# Substitutions in a nanobody against D,D-heptose 1,7-bisphosphate phosphatase

The target was bacterial D,D-heptose 1,7-bisphosphate phosphatase.

Target sequence: MRACVFLDRDGVLNRNVLRDGRQNAPRRLEDYRLLPGVQKAVERLKQAGFAIVVVTNQPDIGNRAVDPAIANAMNERLRSKINPDAIEMCPHTRADGCTCRKPKPGMLLTAAKRLGIDLERSFMVGDRFTDIGAGQAAGCFSILLGDGYGEAAVATPDARAANLPKAVDLILNMQAKPK

Starting nanobody, numbered sequentially along the chain: QVQLVESGGGPVEAGGSLRLSCAASGRISDSFWMAWFRQAPGKEREFLSVLSWRRGFSSIADSVKGRFTMSRDPAKITVYLQMNGLKPEDTAVYYCAAAQGIIADTPSRPSTYSDWGQGTQVTVSS

Backbone model:
Amino acid sequence: MRACVFLDRDGVLNRNVLRDGRQNAPRRLEDYRLLPGVQKAVERLKQAGFAIVVVTNQPDIGNRAVDPAIANAMNERLRSKINPDAIEMCPHTRADGCTCRKPKPGMLLTAAKRLGIDLERSFMVGDRFTDIGAGQAAGCFSILLGDGYGEAAVATPDARAANLPKAVDLILNMQAKPK
Amino acid sequence: QVQLVESGGGPVEAGGSLRLSCAASGRISDSFWMAWFRQAPGKEREFLSVLSWRRGFSSIADSVKGRFTMSRDPAKITVYLQMNGLKPEDTAVYYCAAAQGIIADTPSRPSTYSDWGQGTQVTVSS
């Protein structure tokens, strides 16, 4: 079985947008912009042999705040830039009670089963504590980018990093065999 | 809060070996990191090694690479520092330290760790 790096989309791979004083997913394609260094960071992980899986909550779809075609177009742009092994998207609101929305681990577990991923050798990188919760519930090493925007900490991350390139430095350093 | 108790220090002749132990108790999680530092008289604390509890991965400072090895025993919630080829310049108080989660590029900073043991003296005679 193969190790994987699970990546949140918004705030990890692409910029958030500020809406009503809060960091949110973009709703328009012209607002969808990759963060600096993320393409090279993902390439470094691929060269090290990791599977790359994007896991994203997109409740704007369930709330009818974004057309699903626009959300899919953002994912296709992302796919063309980093060529991940999978993109897992949860379109549900909290009220829908699904099993895939982070901090539940459903998207990670689904990808792991389909792709033959060893979750205990895998990592979850996100910018929110719900990403940390999902990663740890799946048995992954969790890395928080930034400080979690003042949200309630549902779990303590295993590590913090300023950005994806710095998280990748840590991940690649941890690939060394234990002594 | 986590309590750390070091043991295994003492006098040793140059070229000898010691194994230090650090037993942890209290609120322990898989996000835990444990480290060894030492402090010689009149010097600042020096980073020696760090271990991620979730993975058992360890990193050793270049100054002691090849002579010192860090390991763990999950059943006893204990980390070890195996020190071989000891030299008089290894004389110091050796400290165990712990943190829940770390900032990726700060494991060598003492301020990264919230919990510290009392230290154990290692004295290497020539």

All structures and binding changes described here were predicted by a model, and none was measured.

## Ser58Ala

Ser58, in the nanobody's CDR2, had no consistent contact with the target and was replaced by alanine. The variant underperformed in silico, and the parent sequence was kept. The model could not place the variant reliably, and direct contacts did not explain the loss.

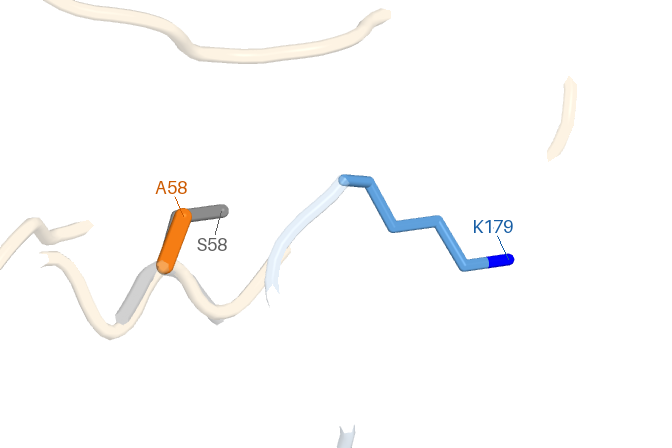
Ser58Ala laid onto the parent's pose near target Lys179, with the old side chain gray, the new one orange and the target blue. Here and below, any dashes link polar atoms that lie close in one sampled model; the text goes by what most predictions agree on, which may be fewer bonds.

## Phe57Thr and Gly101Asp

Phe57 in CDR2, which rested against target Met174 and Ala176, became threonine. Gly101 in CDR3, which grazed target Pro157 and Asp158, became aspartate. The pair gave a predicted loss and was dropped. No dependable binding geometry emerged. Lost aromatic packing or repulsion from target Asp158 could have been responsible.

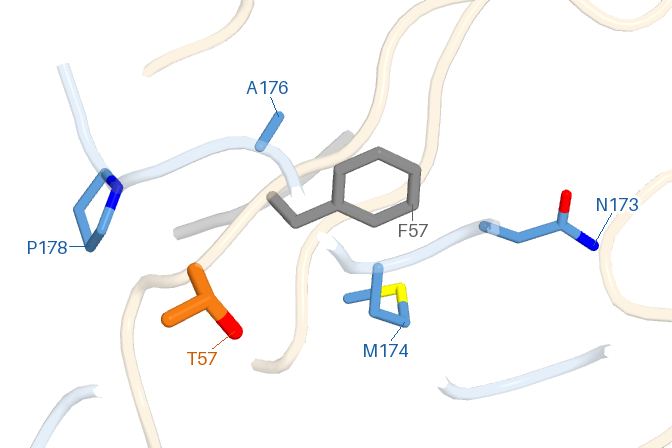
Phe57Thr beside target Asn173, Met174, Ala176 and Pro178.

## Trp33Thr and Phe57Thr

Threonine replaced both Phe57 and the CDR1 residue Trp33, which lay against target Phe141 and hydrogen-bonded to the target backbone at Asp158. By the model, this variant was far less likely to bind, and it was discarded. Its placement was uncertain. Two small polar side chains probably could not cover the surface that the aromatic rings had covered.

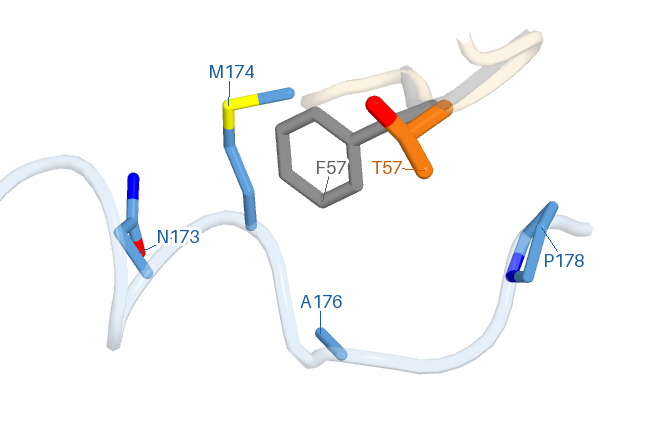
Phe57Thr laid onto the parent's pose near target Met174 and Ala176.

## Arg54Gln

Arg54 in CDR2 packed against target Asp158 and formed a salt bridge with it. Substituting glutamine brought a predicted loss, so arginine stayed. The modelled complex was unreliable, but removing the positive charge opposite the aspartate was a plausible cause.

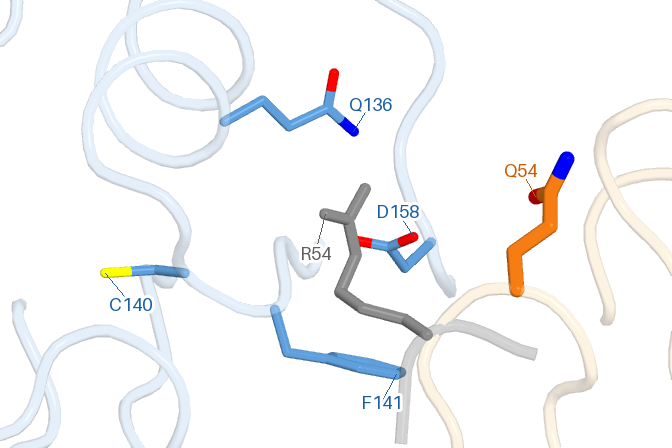
Arg54Gln with target Gln136, Cys140, Phe141 and Asp158.

## Ser31Arg

Arginine replaced Ser31, a CDR1 residue in light contact with target Thr156, Pro157 and Asp158. The variant underperformed by a wide margin in silico and was set aside. The model found no convincing arrangement for it. A long, charged side chain may have disturbed the fit around this target loop.

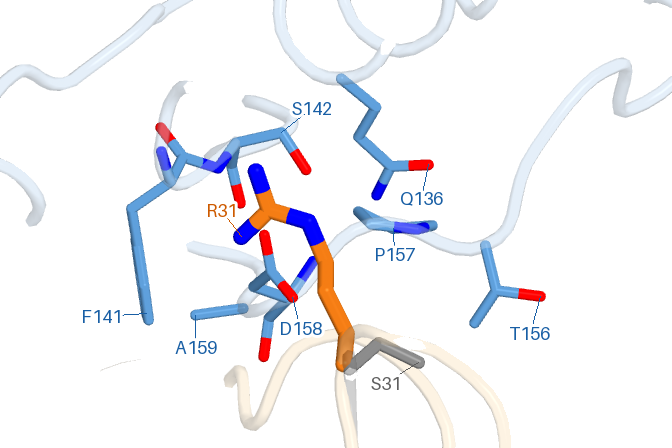
Ser31Arg laid onto the parent's pose near target Thr156, Pro157 and Asp158.

## Ser31Leu and Ile102Leu

Leucine replaced both Ser31, beside the same target loop, and Ile102 in CDR3, whose backbone hydrogen-bonded to the backbones of target Asp158 and Arg160. The result was a predicted gain, and the variant became the parent sequence.

Leu31 had no steady partner, and Leu102 kept only the bond to target Arg160. Nearby, the nanobody's Phe32 now packed against target Thr156, Arg54 bonded to that threonine's backbone, and Arg55 took over from Arg54 in packing against target Asp158. The benefit may have come from this resettling of the loops, although neither substitution could be credited alone.

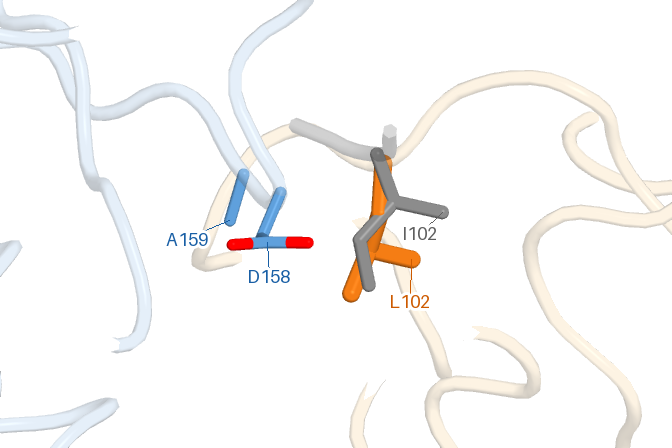
Ile102Leu beside target Asp158 and Ala159.

## Trp33Ala and Arg54Phe

Trp33, which touched target Phe141 and Met174 and bonded to the Asp158 backbone, became alanine. Arg54, the partner of target Thr156 and Asp158, became phenylalanine. A large predicted loss followed, leaving the parent sequence unchanged. The variant could not be positioned with confidence. Neither new side chain could supply the original polar bonds, which probably contributed.

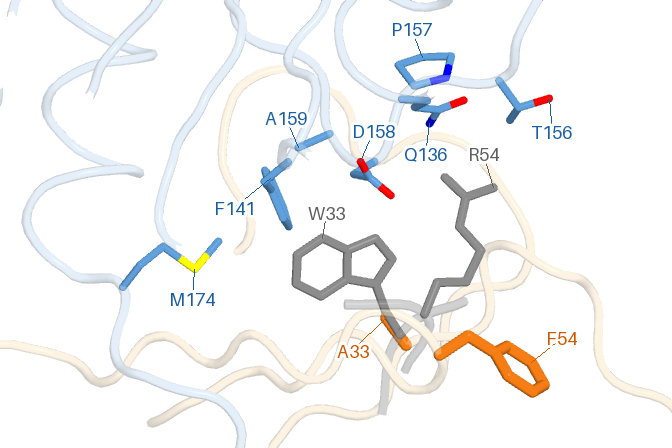
Trp33Ala and Arg54Phe with target Phe141, Thr156, Asp158 and Met174.

## Phe57Val and Ile103Met

Phe57, now surrounded by target Arg121, Phe123, Phe141, Met174, Gln175 and Ala176, became valine. Ile103 in CDR3, which leaned on target Arg160, became methionine. The model rated the variant far less likely to bind, and it was not retained. No trustworthy complex was obtained. Valine may have been too small for this largely hydrophobic patch, though the methionine could also have mattered.

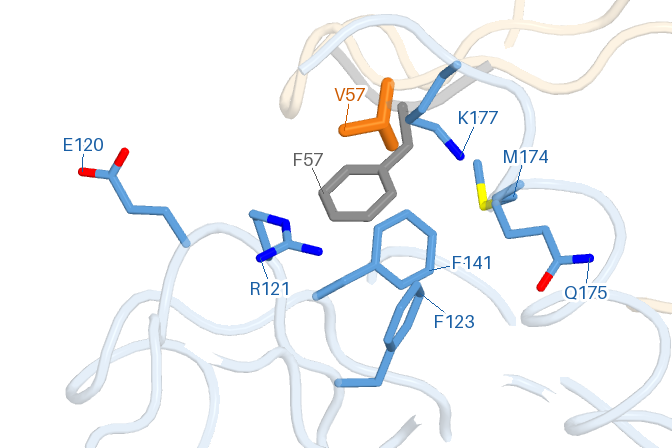
Phe57Val among target Arg121, Phe123, Phe141 and Met174.

## Ser59Leu

Ser59 in CDR2 touched target Asn173 and hydrogen-bonded to its backbone. With leucine in its place, the variant outperformed the parent sequence in silico and succeeded it. Leu59 gave up the hydrogen bond but still lay against target Asn173. A larger nonpolar surface apparently suited this part of the target helix better than a hydroxyl did.

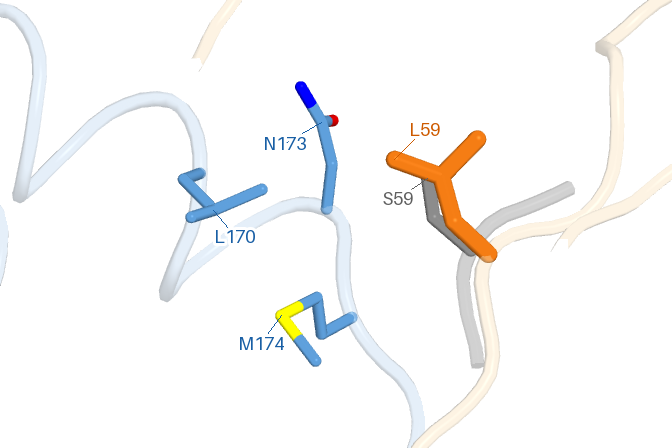
Ser59Leu beside target Leu170, Asn173 and Met174.

## Ser58Asn

Ser58, which by now shared a backbone-to-backbone hydrogen bond with target Gln175, was changed to asparagine. This produced a predicted loss, and serine was kept. The bond survived, so the contacts offered no explanation. Since alanine had also fared worse, serine may have helped to hold the shape of CDR2.

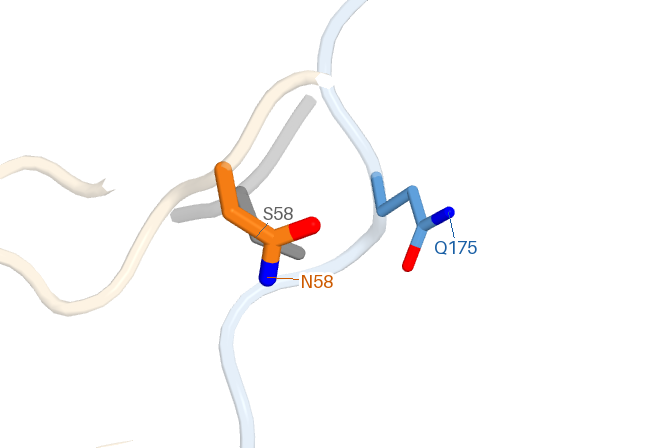
Ser58Asn next to target Gln175.

## Arg54His and Gly56Trp

Histidine replaced Arg54, still bonded to target Thr156 and Asp158, and tryptophan replaced Gly56, a CDR2 residue that brushed target Gln175 and Lys177. The variant underperformed heavily in silico and was dropped. Its binding geometry was unresolved. A mostly neutral histidine would be a poor salt-bridge partner, and a bulky residue in place of glycine may have strained the loop.

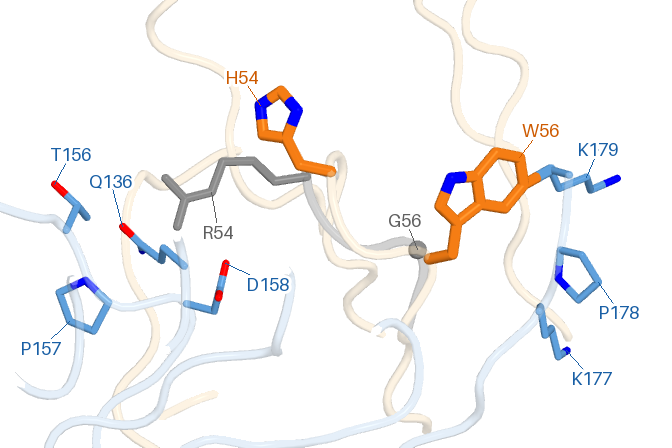
Arg54His and Gly56Trp with target Thr156, Asp158 and Lys177.

## Gly101Ser

Gly101, which had no persistent target contact in this parent sequence, became serine. The variant was more likely to bind, by the model, and was carried forward. Ser101 had no steady contact either, but the nanobody's Ala104 gained packing against target Lys166. Serine may have acted indirectly, restricting CDR3 to a more suitable shape.

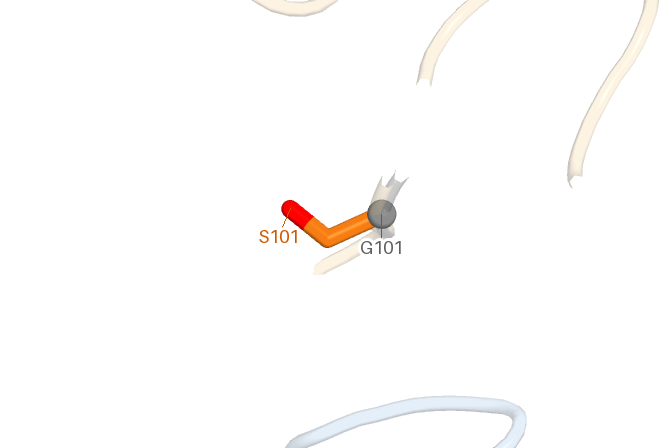
Gly101Ser, with no target residue close enough to be drawn.

## Leu102Ile and Ile103Asp

Leu102, paired through its backbone with target Arg160, reverted to isoleucine. Ile103, which only skimmed that arginine, became aspartate. The predicted loss was large, and the parent sequence stood.

Ile102 kept the backbone bond and packed against target Ala159, while Asp103 formed no salt bridge with target Arg160. The nanobody's Trp33 gained contact with target Met174, but Arg55 lost its packing with target Cys140, as did Ala104 with target Lys166. An uncompensated charge may have unsettled CDR3, although the reversion could have shared the blame.

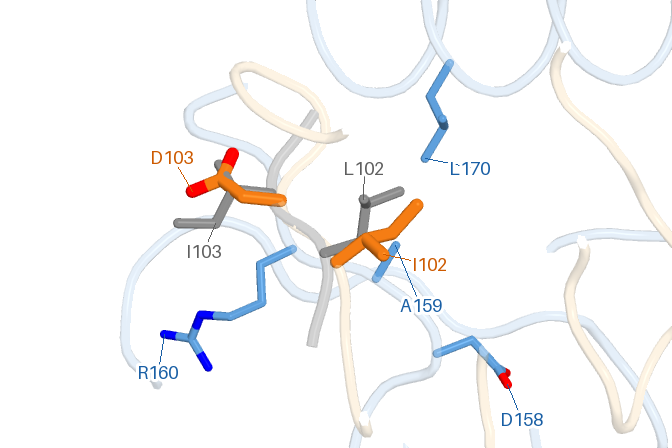
Leu102Ile and Ile103Asp with target Asp158, Ala159, Arg160 and Leu170.

## Arg54Phe

Phenylalanine was tried alone at Arg54, which bonded to the target backbone at Thr156 and paired with the charge of target Asp158. The variant was far less likely to bind, by the model, and was rejected. Phe54 made no lasting contact, and Ala104 lost touch with target Lys166. Together with the glutamine result, this suggested a need for positive charge and hydrogen-bond donors, which bulk could not replace.

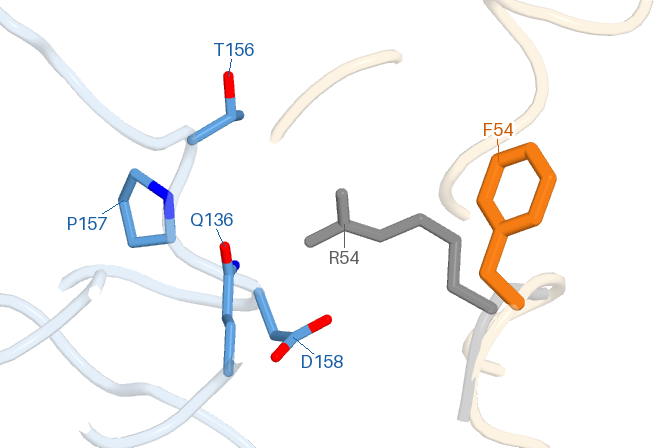
Arg54Phe near target Gln136, Thr156, Pro157 and Asp158.

## Trp33Ala

Trp33, resting on target Phe141 and bonded to the target backbone at Asp158, was shortened to alanine on its own. This caused a large predicted loss, so tryptophan remained.

Ala33 no longer engaged the target. The nanobody's Ser52 now met target Phe141, Arg55 formed a salt bridge with target Asp158, and Leu102 touched target Ala159. Meanwhile, Phe57 lost target Arg121, and both Ala104 and Asp105 lost target Lys166. The new contacts seemingly could not replace an indole that provided both packing and a hydrogen bond.

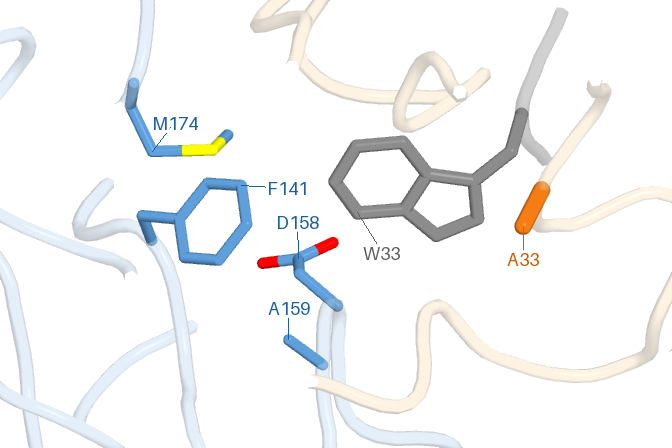
Trp33Ala with target Phe141, Asp158, Ala159 and Met174.

## Leu59Ser and Ile103Asp

Leu59, lying against target Asn173, reverted to serine, and Ile103, at the edge of target Arg160, became aspartate. The variant greatly underperformed in silico and was not kept.

Ser59 regained its bond to the target backbone at Asn173 and touched target Met174, as did Trp33. Asp103 again made only glancing contact, and Ala104 and Asp105 both parted from target Lys166. The reversion undid an earlier predicted gain, but Asp103 had now appeared in two large losses, making it a suspect even though it was never tested alone.

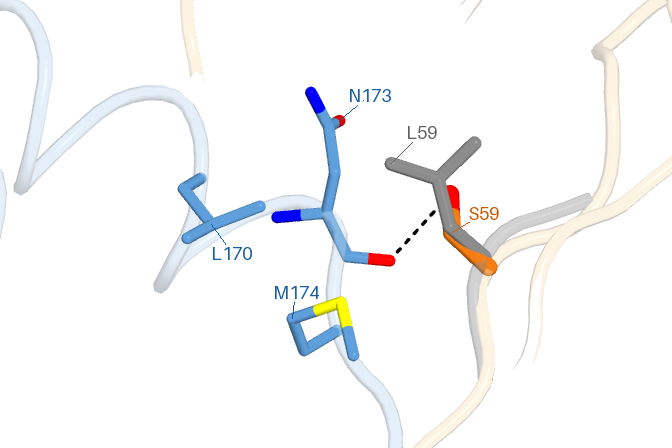
Leu59Ser beside target Leu170, Asn173 and Met174.

## The resulting design and what the target favored

The best design carried Ser31Leu, Ser59Leu, Gly101Ser and Ile102Leu. By the model, it was far more likely to bind than the starting nanobody, and its interface was predicted with confidence.

Final sequence: QVQLVESGGGPVEAGGSLRLSCAASGRISDLFWMAWFRQAPGKEREFLSVLSWRRGFSLIADSVKGRFTMSRDPAKITVYLQMNGLKPEDTAVYYCAAAQSLIADTPSRPSTYSDWGQGTQVTVSS

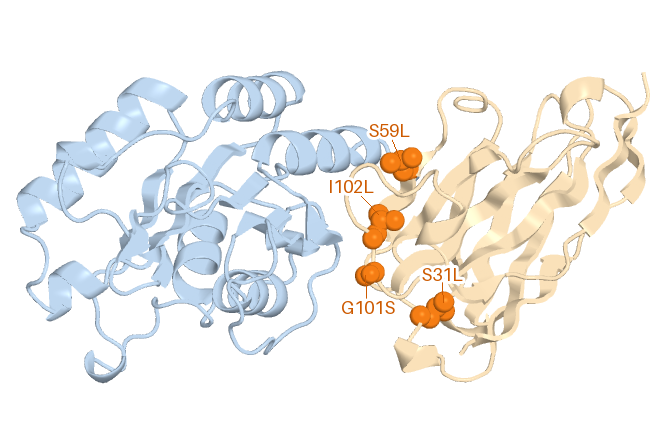
The final complex, with the target pale blue, the nanobody pale orange and the side chains that differ from the start as orange spheres.

The predictions favored large aromatic side chains around target Phe141. The nanobody's Trp33 combined packing there with a hydrogen bond, while Phe57 also covered target Arg121, Phe123 and Met174, though it was only ever changed in pairs. Target Asp158 was best met by the positive charge of Arg54, with Arg55 packing alongside. At nanobody position 59, nonpolar leucine was preferred to serine against target Asn173.

In CDR3, the favored arrangement joined the backbones of Leu102 and Ala104 to that of target Arg160 and paired Asp105 with target Lys166. Serine was preferred at nanobody positions 58 and 101, and the leucines at 31 and 102 as a pair, possibly through effects on loop shape.

The predictions argued against shrinking the nanobody's Trp33, neutralizing Arg54 or placing arginine at position 31. With less certainty, they also disfavored small residues at position 57 and aspartate at position 103.